Designing a minibinder against a phage tail protein

The target is a phage tail protein from Pseudomonadota, possibly a single domain of it: MSAMLRIQDGTAVEVVEMPSGVAPEALYTPEFRATLVPKGGAEVGYVLDDKGKLIPPPEPEAGPAPVVDVTRAQAKIALHRAGYLDQVKVLVEEEGGEVAIWFAEANMWQRANPHVETLGAALGLSAAQIDDLFRLAAQIQA

The starting binder: SLREEFLRQLRELFEWFRRNPDQIPQREQLPPLRDPRAAETPEERGAAYIALFAHLIVDGISLTEAYREVVREILAA

In silico complex, binder last:
């Protein structure tokens, strides 16, 4: 068997395996065969460079950074920069109880903490927006 | 003989497609059908039988029935 990669718009998009004993011309048009290159050590997702060699794709601009736990200072500064801190203080005071203790005393704010969900819902924030606030906070030196 | 060689090629491809159904060509990839009786070389005739087999499959004929049909064509020639 010969494994080939089909190239579409400079990218390897699929593996095509050729059965032995059958000429490729019997199964594929010349146009399709012209899109095939030997697979070798390349994989689906590899791209052609300016010399026609398959290389790994450039590392994409990072997708959203992973959400990590942040310090209380980082979280509060992030809320301040985003314009939510005063509103959060009001919401926490109105809610009281464990969320107020957590808001005041927790050294680390964890994305998975139920109080984060409580405050996010009260602010009308989606999960993605909360994630972005944690990403902002993680960049703050505090 | 040529007939035996065409049947061997067809059988090997039939077994390959049975084991690897994801490798059956798409209709857009297949060359046009050609009449095997009009082929100028044994290689062209063999290719015509192979193309017929693949076209029957992409037209919705079961793998087994497509195989049987092309066997009938080879034997009738």
């Amino acid at each position: 068997m010969s494994a080939m990669l089909r190239i579409q718009d400079g990218t390897a998009v699929e593996v095509v395996e050729m059965p032995s004993g059958v000429a490729p011309e019997a199964l594929y048009t010349p146009e399709f065969r012209a899109t095939l290159v030997p697979k070798g050590g390349a994989e689906v997702g590899y791209v052609l460079d300016d010399k026609g060699k398959l290389i790994p794709p450039p590392e994409p601009e990072a997708g959203p950074a992973p959400v990590v736990d942040v310090t209380r200072a980082q979280a509060k500064i992030a809320l301040h920069r985003a314009g939510y801190l005063d509103q959060v203080k009001v919401l926490v005071e109105e809610e009281g109880g464990e969320v107020a203790i957590w808001f005041a005393e927790a050294n680390m704010w964890q994305r998975a903490n139920p109080h984060v969900e409580t405050l996010g819902a009260a602010l009308g924030l989606s999960a993605a927006q909360i994630d972005d606030l944690f990403r902002l906070a993680a960049q703050i030196q505090a | 003989s040529l007939r035996e060689e065409f049947l061997r090629q067809l059988r090997e491809l039939f077994e390959w497609f049975r084991r690897n159904p994801d490798q059956i060509p798409q209709r857009e990839q297949l060359p046009p059908l050609r009449d095997p009786r009009a082929a100028e070389t044994p290689e062209e005739r063999g290719a015509a039988y192979i193309a017929l087999f693949a076209h029957l499959i992409v037209d919705g004929i079961s793998l087994t029935e497509a195989y049987r049909e092309v066997v009938r064509e080879i034997l009738a020639a």

All structures and outcomes here are computed predictions, not laboratory measurements.

Q: What do L30V and I50A do to the starting binder?

A: They bring a large predicted loss, leaving no reliable binding position. In the starting template, L30 rests against target L27, and I50 against target V22, A26 and L27. Shortening both plausibly uncovers this hydrophobic patch, though their effects cannot be separated.

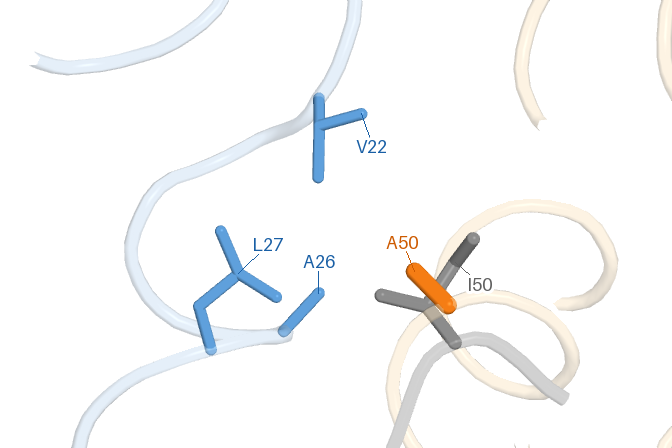
I50A beside target V22, A26 and L27, with the old side chain gray, the new one orange and target residues blue. Dashes in these pictures mark polar contacts in a single prediction; only those that persist from model to model count as bonds in the text.

Q: What about W16F and F17Y, in the first helix?

A: The modelled interaction gets stronger, and this becomes the template. F16 keeps the tryptophan's contacts with target E17 and P19 but not M1, while Y17, like the phenylalanine, only grazes target L27. Binder Q23 gains contact with target V16, and binder P25 leaves target L27. These shifts do not clearly explain the gain.

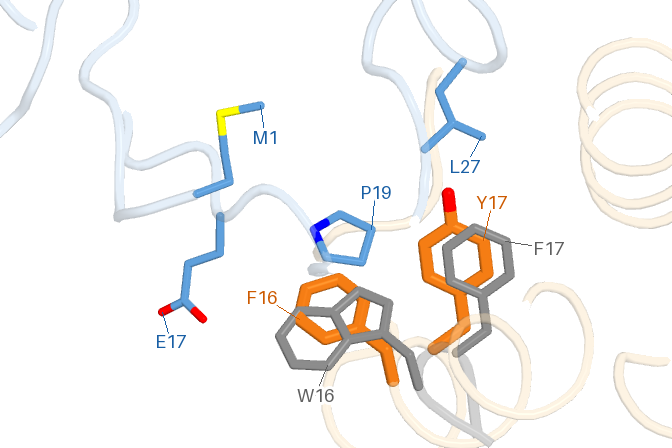
W16F and F17Y with target M1, E17, P19 and L27.

Q: How does the template respond to Q9M and A47I?

A: It ranks far lower, with no dependable placement on the target. Beforehand, Q9 skims target G21 and V22, and A47, in the second helix, sits against target A26. This step alone cannot say which substitution is responsible.

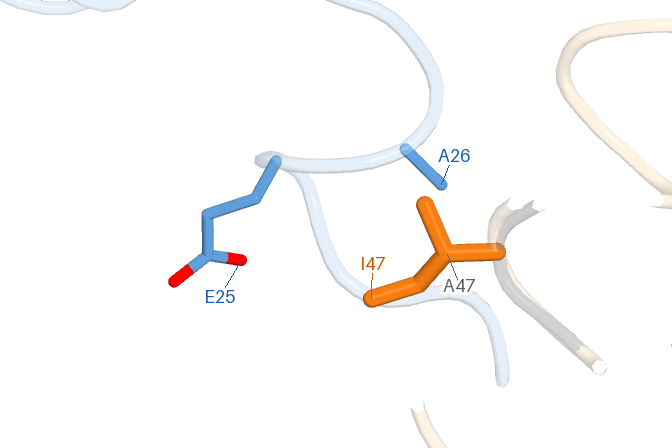
A47I laid onto the template's pose, near target E25 and A26.

Q: And to Q29V, A47Y and A54D?

A: The prediction is about level, so the template stays. In the binder's loop, V29 keeps the glutamine's contacts with target Y28 and F32 and its backbone hydrogen bond to target T29. Y47 reaches target E25 as well as A26, and D54 stays marginal to target L27. Binder I50 loses target V22 and L27, so gains and losses may cancel.

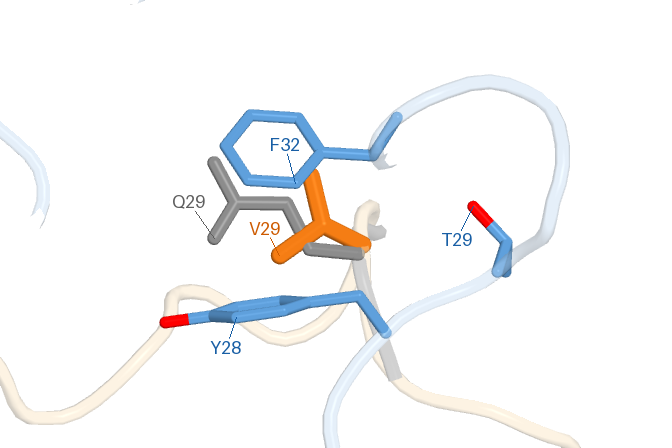
Q29V with target Y28, T29 and F32.

Q: What happens with Q29R?

A: A large predicted gain makes this the new template. Arginine preserves the contacts with target Y28, F32 and T29 and adds a salt bridge to target E14. Its long side chain seems able to lie along the aromatic rings while reaching the acid, apparently outweighing repulsion from nearby target R6.

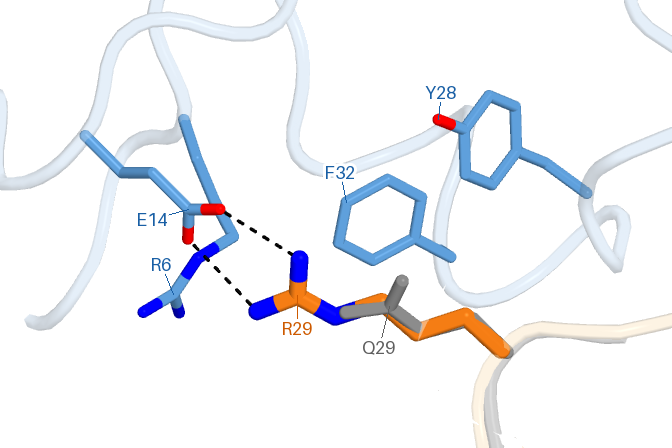
Q29R among target R6, E14, Y28 and F32.

Q: What follows from R29K with L30M?

A: The pair comes out far behind in the prediction. K29 still forms the salt bridge to target E14 but loses target Y28. M30, like the leucine in this template, only brushes target L27 and T29. The visible change is at position 29, though either substitution could contribute.

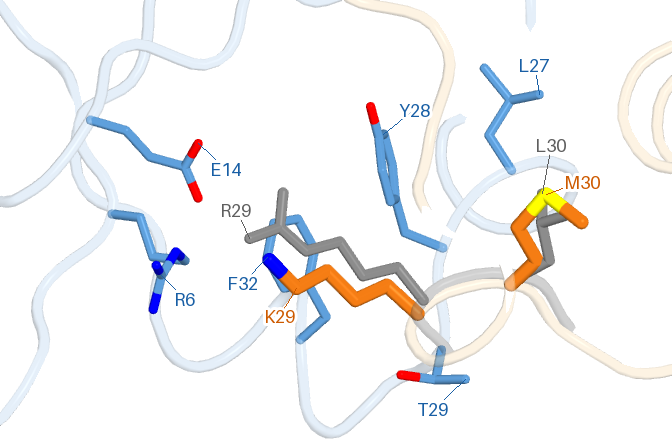
R29K and L30M with target R6, E14, L27, Y28, T29 and F32.

Q: What does A47I do alone?

A: The ranking hardly moves, and the substitution is not kept. Isoleucine touches target E25 in addition to A26, and binder L30 settles against target L27, but binder Q23 loses a hydrogen bond to the backbone of target V15. This tolerance points toward Q9M in the earlier pair, although the template has since changed.

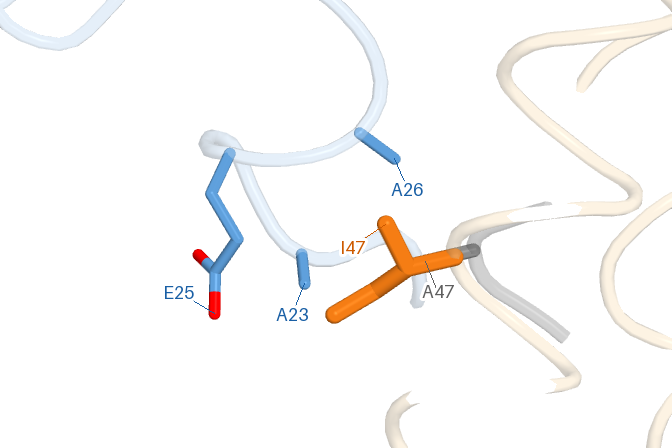
A47I near target A23, E25 and A26.

Q: And A47I together with L56K?

A: Again the prediction is essentially unchanged, as is the template. I47 now reaches target A23 too, with the same shifts at binder L30 and Q23. Neither leucine nor lysine at position 56 holds a lasting contact with the target, which may explain the indifference.

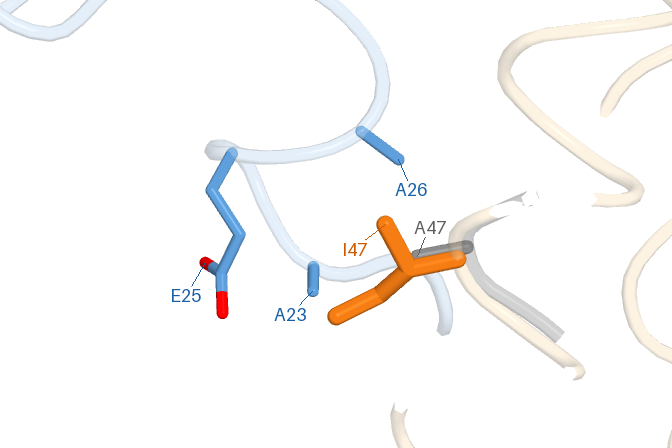
A47I with target A23, E25 and A26.

Q: How does R29K fare by itself?

A: The modelled interaction gets much weaker, so L30M is not needed for such a loss. Lysine retains its links to target E14, T29 and F32 but again gives up Y28, and binder I50 slips off target L27. Positive charge is evidently not enough; arginine's flat guanidinium group may suit the tyrosine ring better.

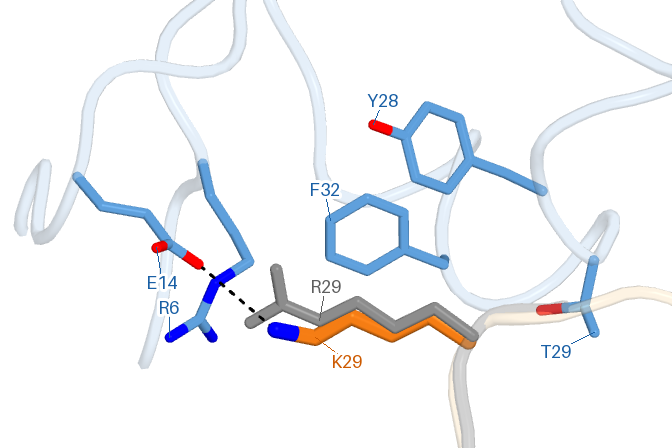
R29K with target R6, E14, Y28, T29 and F32.

Q: What comes of F16A, E28Y and R29Y?

A: The variant ranks far lower, and no trustworthy complex emerges. Alanine removes the ring that meets target E17 and P19, and tyrosine at 29 cannot form a salt bridge to target E14. Binder E28 has no stable contact to lose. The first two losses are plausible causes, but neither is isolated.

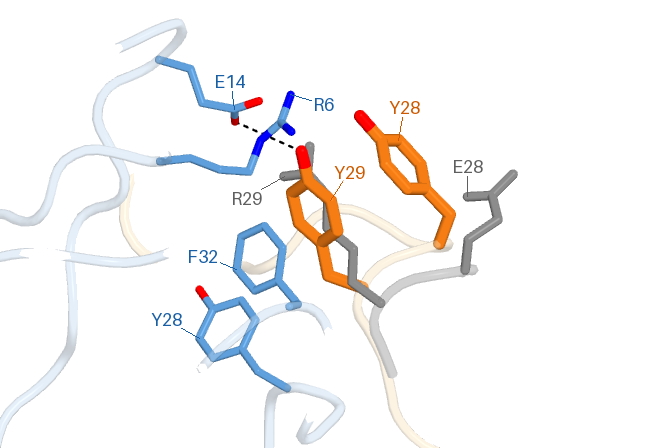
R29Y and E28Y with target R6, E14, Y28 and F32.

Q: What is the effect of A54V?

A: It ties with the template in the prediction and is not adopted. Valine, like alanine, only grazes target L27, while binder L13 loses its contact with that residue. Slightly more bulk here seems to add nothing useful.

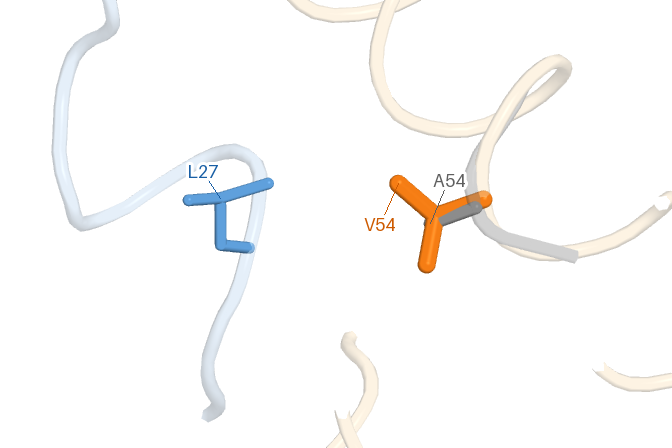
A54V beside target L27.

Q: How about F16H, Y17E and P31K?

A: The result is a large predicted loss. H16 keeps target P19 but loses E17, and binder E17 drifts clear of target L27. P31 nestles against target A26, L27 and Y28; lysine keeps Y28 and hydrogen-bonds to the backbone of target E25 and L27. Binder L30 gains contacts, but L13 loses target L27 and Q23 loses target V15 and V16. Added polarity may suit this largely nonpolar surface poorly.

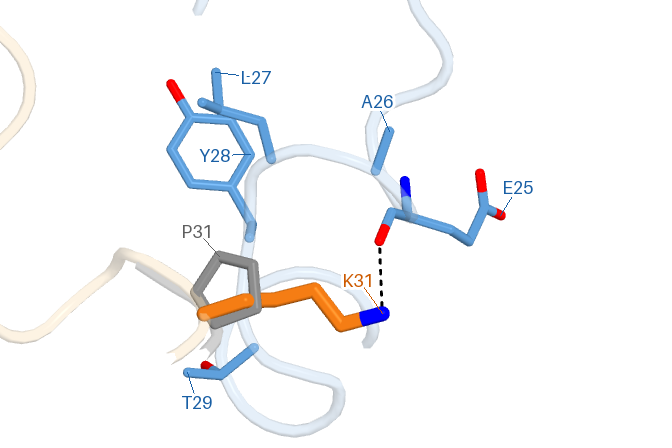
P31K with target E25, A26, L27, Y28 and T29.

Q: What do Y17W, A47I and A51N do together?

A: They come out ahead in the prediction and form the new template. The larger W17 ring properly meets target L27, I47 covers target A23, E25 and A26, and N51 hydrogen-bonds to the backbone of A26, which alanine only skims. Binder Q9 gains a hydrogen bond to the backbone of target G21, and binder E12 and P25 reach target P19 and L27 respectively. Binder L13 gives up target L27, and I50 gives up target V22. Since A47I alone makes little difference, the gain probably involves W17, N51 or both.

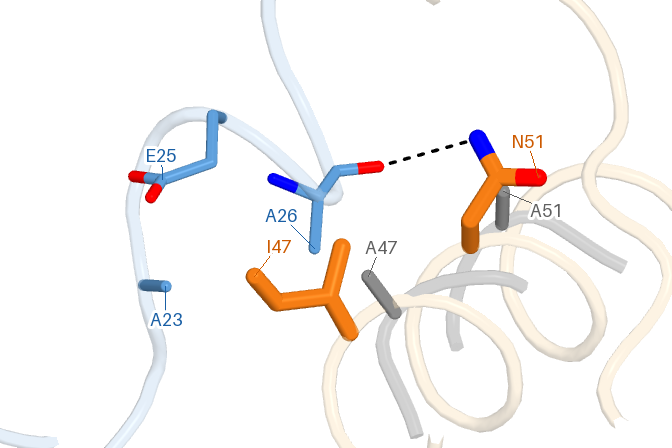
A47I and A51N with target A23, E25 and A26.

Q: What does A54R do?

A: The design ranks far lower. Arginine presses against target L27 and hydrogen-bonds to its backbone, yet binder W17 loses that residue, Q9 loses target G21 and E12 loses target P19. The long side chain may crowd out better contacts, unlike the shorter valine and aspartate tolerated on earlier templates.

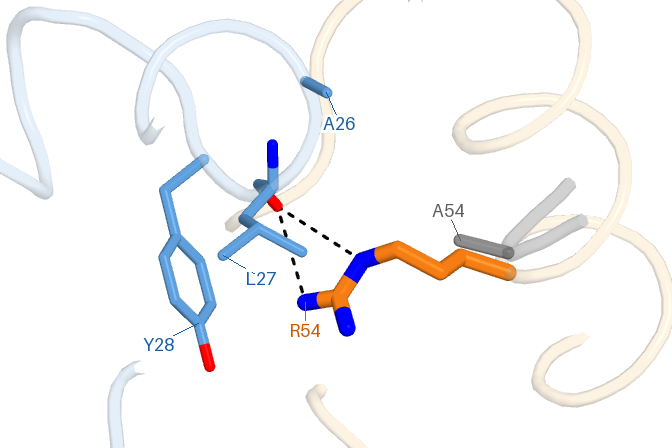
A54R with target A26, L27 and Y28.

Q: What happens with L13Q, Q23S and N51E?

A: The modelled interaction gets far weaker, with no credible bound arrangement. In the template, L13 covers target P19 and V22, Q23 hydrogen-bonds to the backbone of target V15 and E17, and N51 to that of target A26. Glutamine is less hydrophobic, serine is shorter and glutamate's side chain cannot donate a hydrogen bond, so any of them could contribute.

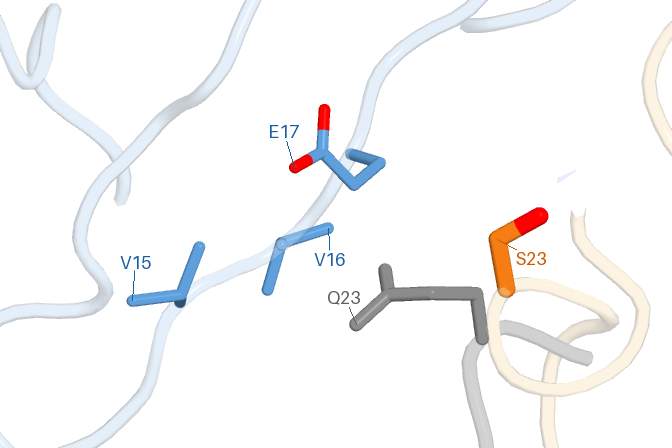
Q23S beside target V15, V16 and E17.

Q: And with F16S, P25W and N51L?

A: These fall far behind in the prediction. S16 touches target M1 but loses E17 and P19, W25 abandons the proline's contacts with target L27 and Y28, and L51 meets target A26 without the hydrogen bond. Binder E12 trades target P19 for a hydrogen bond to target S20, and binder Q23 and L30 also lose contacts. No single substitution can be blamed.

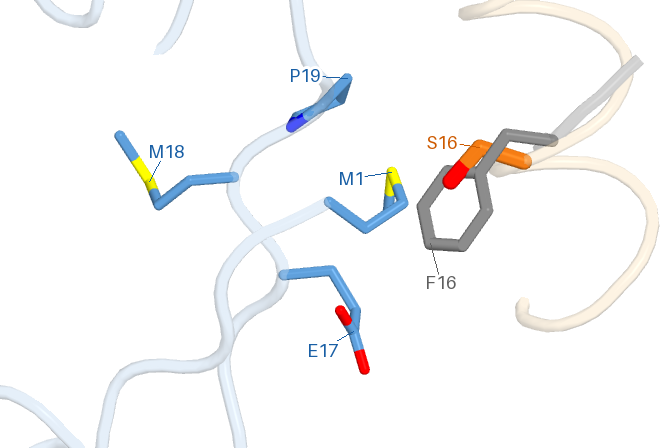
F16S with target M1, E17, M18 and P19.

Q: Which design ranks highest overall?

A: The one carrying W16F, F17W, Q29R, A47I and A51N. It ranks far above the start, with a confidently predicted interface.

Its sequence: SLREEFLRQLRELFEFWRRNPDQIPQRERLPPLRDPRAAETPEERGIAYINLFAHLIVDGISLTEAYREVVREILAA

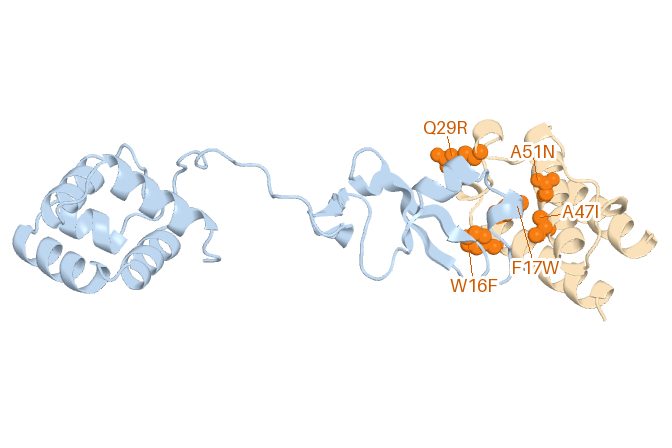
The final complex, with the target pale blue, the binder pale orange and side chains that differ from the start as orange spheres.

Q: What does this target want from a binder?

A: The predictions most clearly favor arginine at binder position 29, pairing with target E14 while lying against target Y28 and F32. They also favor nonpolar cover over target P19, V22, A26, L27 and Y28, supplied by binder L13, aromatic F16 and W17, P25, L30, P31 and I50. The amide side chains of binder Q9, Q23 and N51 hydrogen-bond to the target's backbone. Support for these nonpolar and amide positions rests on contacts and combined substitutions, so it is less certain.

Binder position 47 tolerates larger side chains, while 54 is safest kept short. The predictions disfavor lysine at 29, arginine at 54, and combinations that shrink the hydrophobic contacts or make them polar.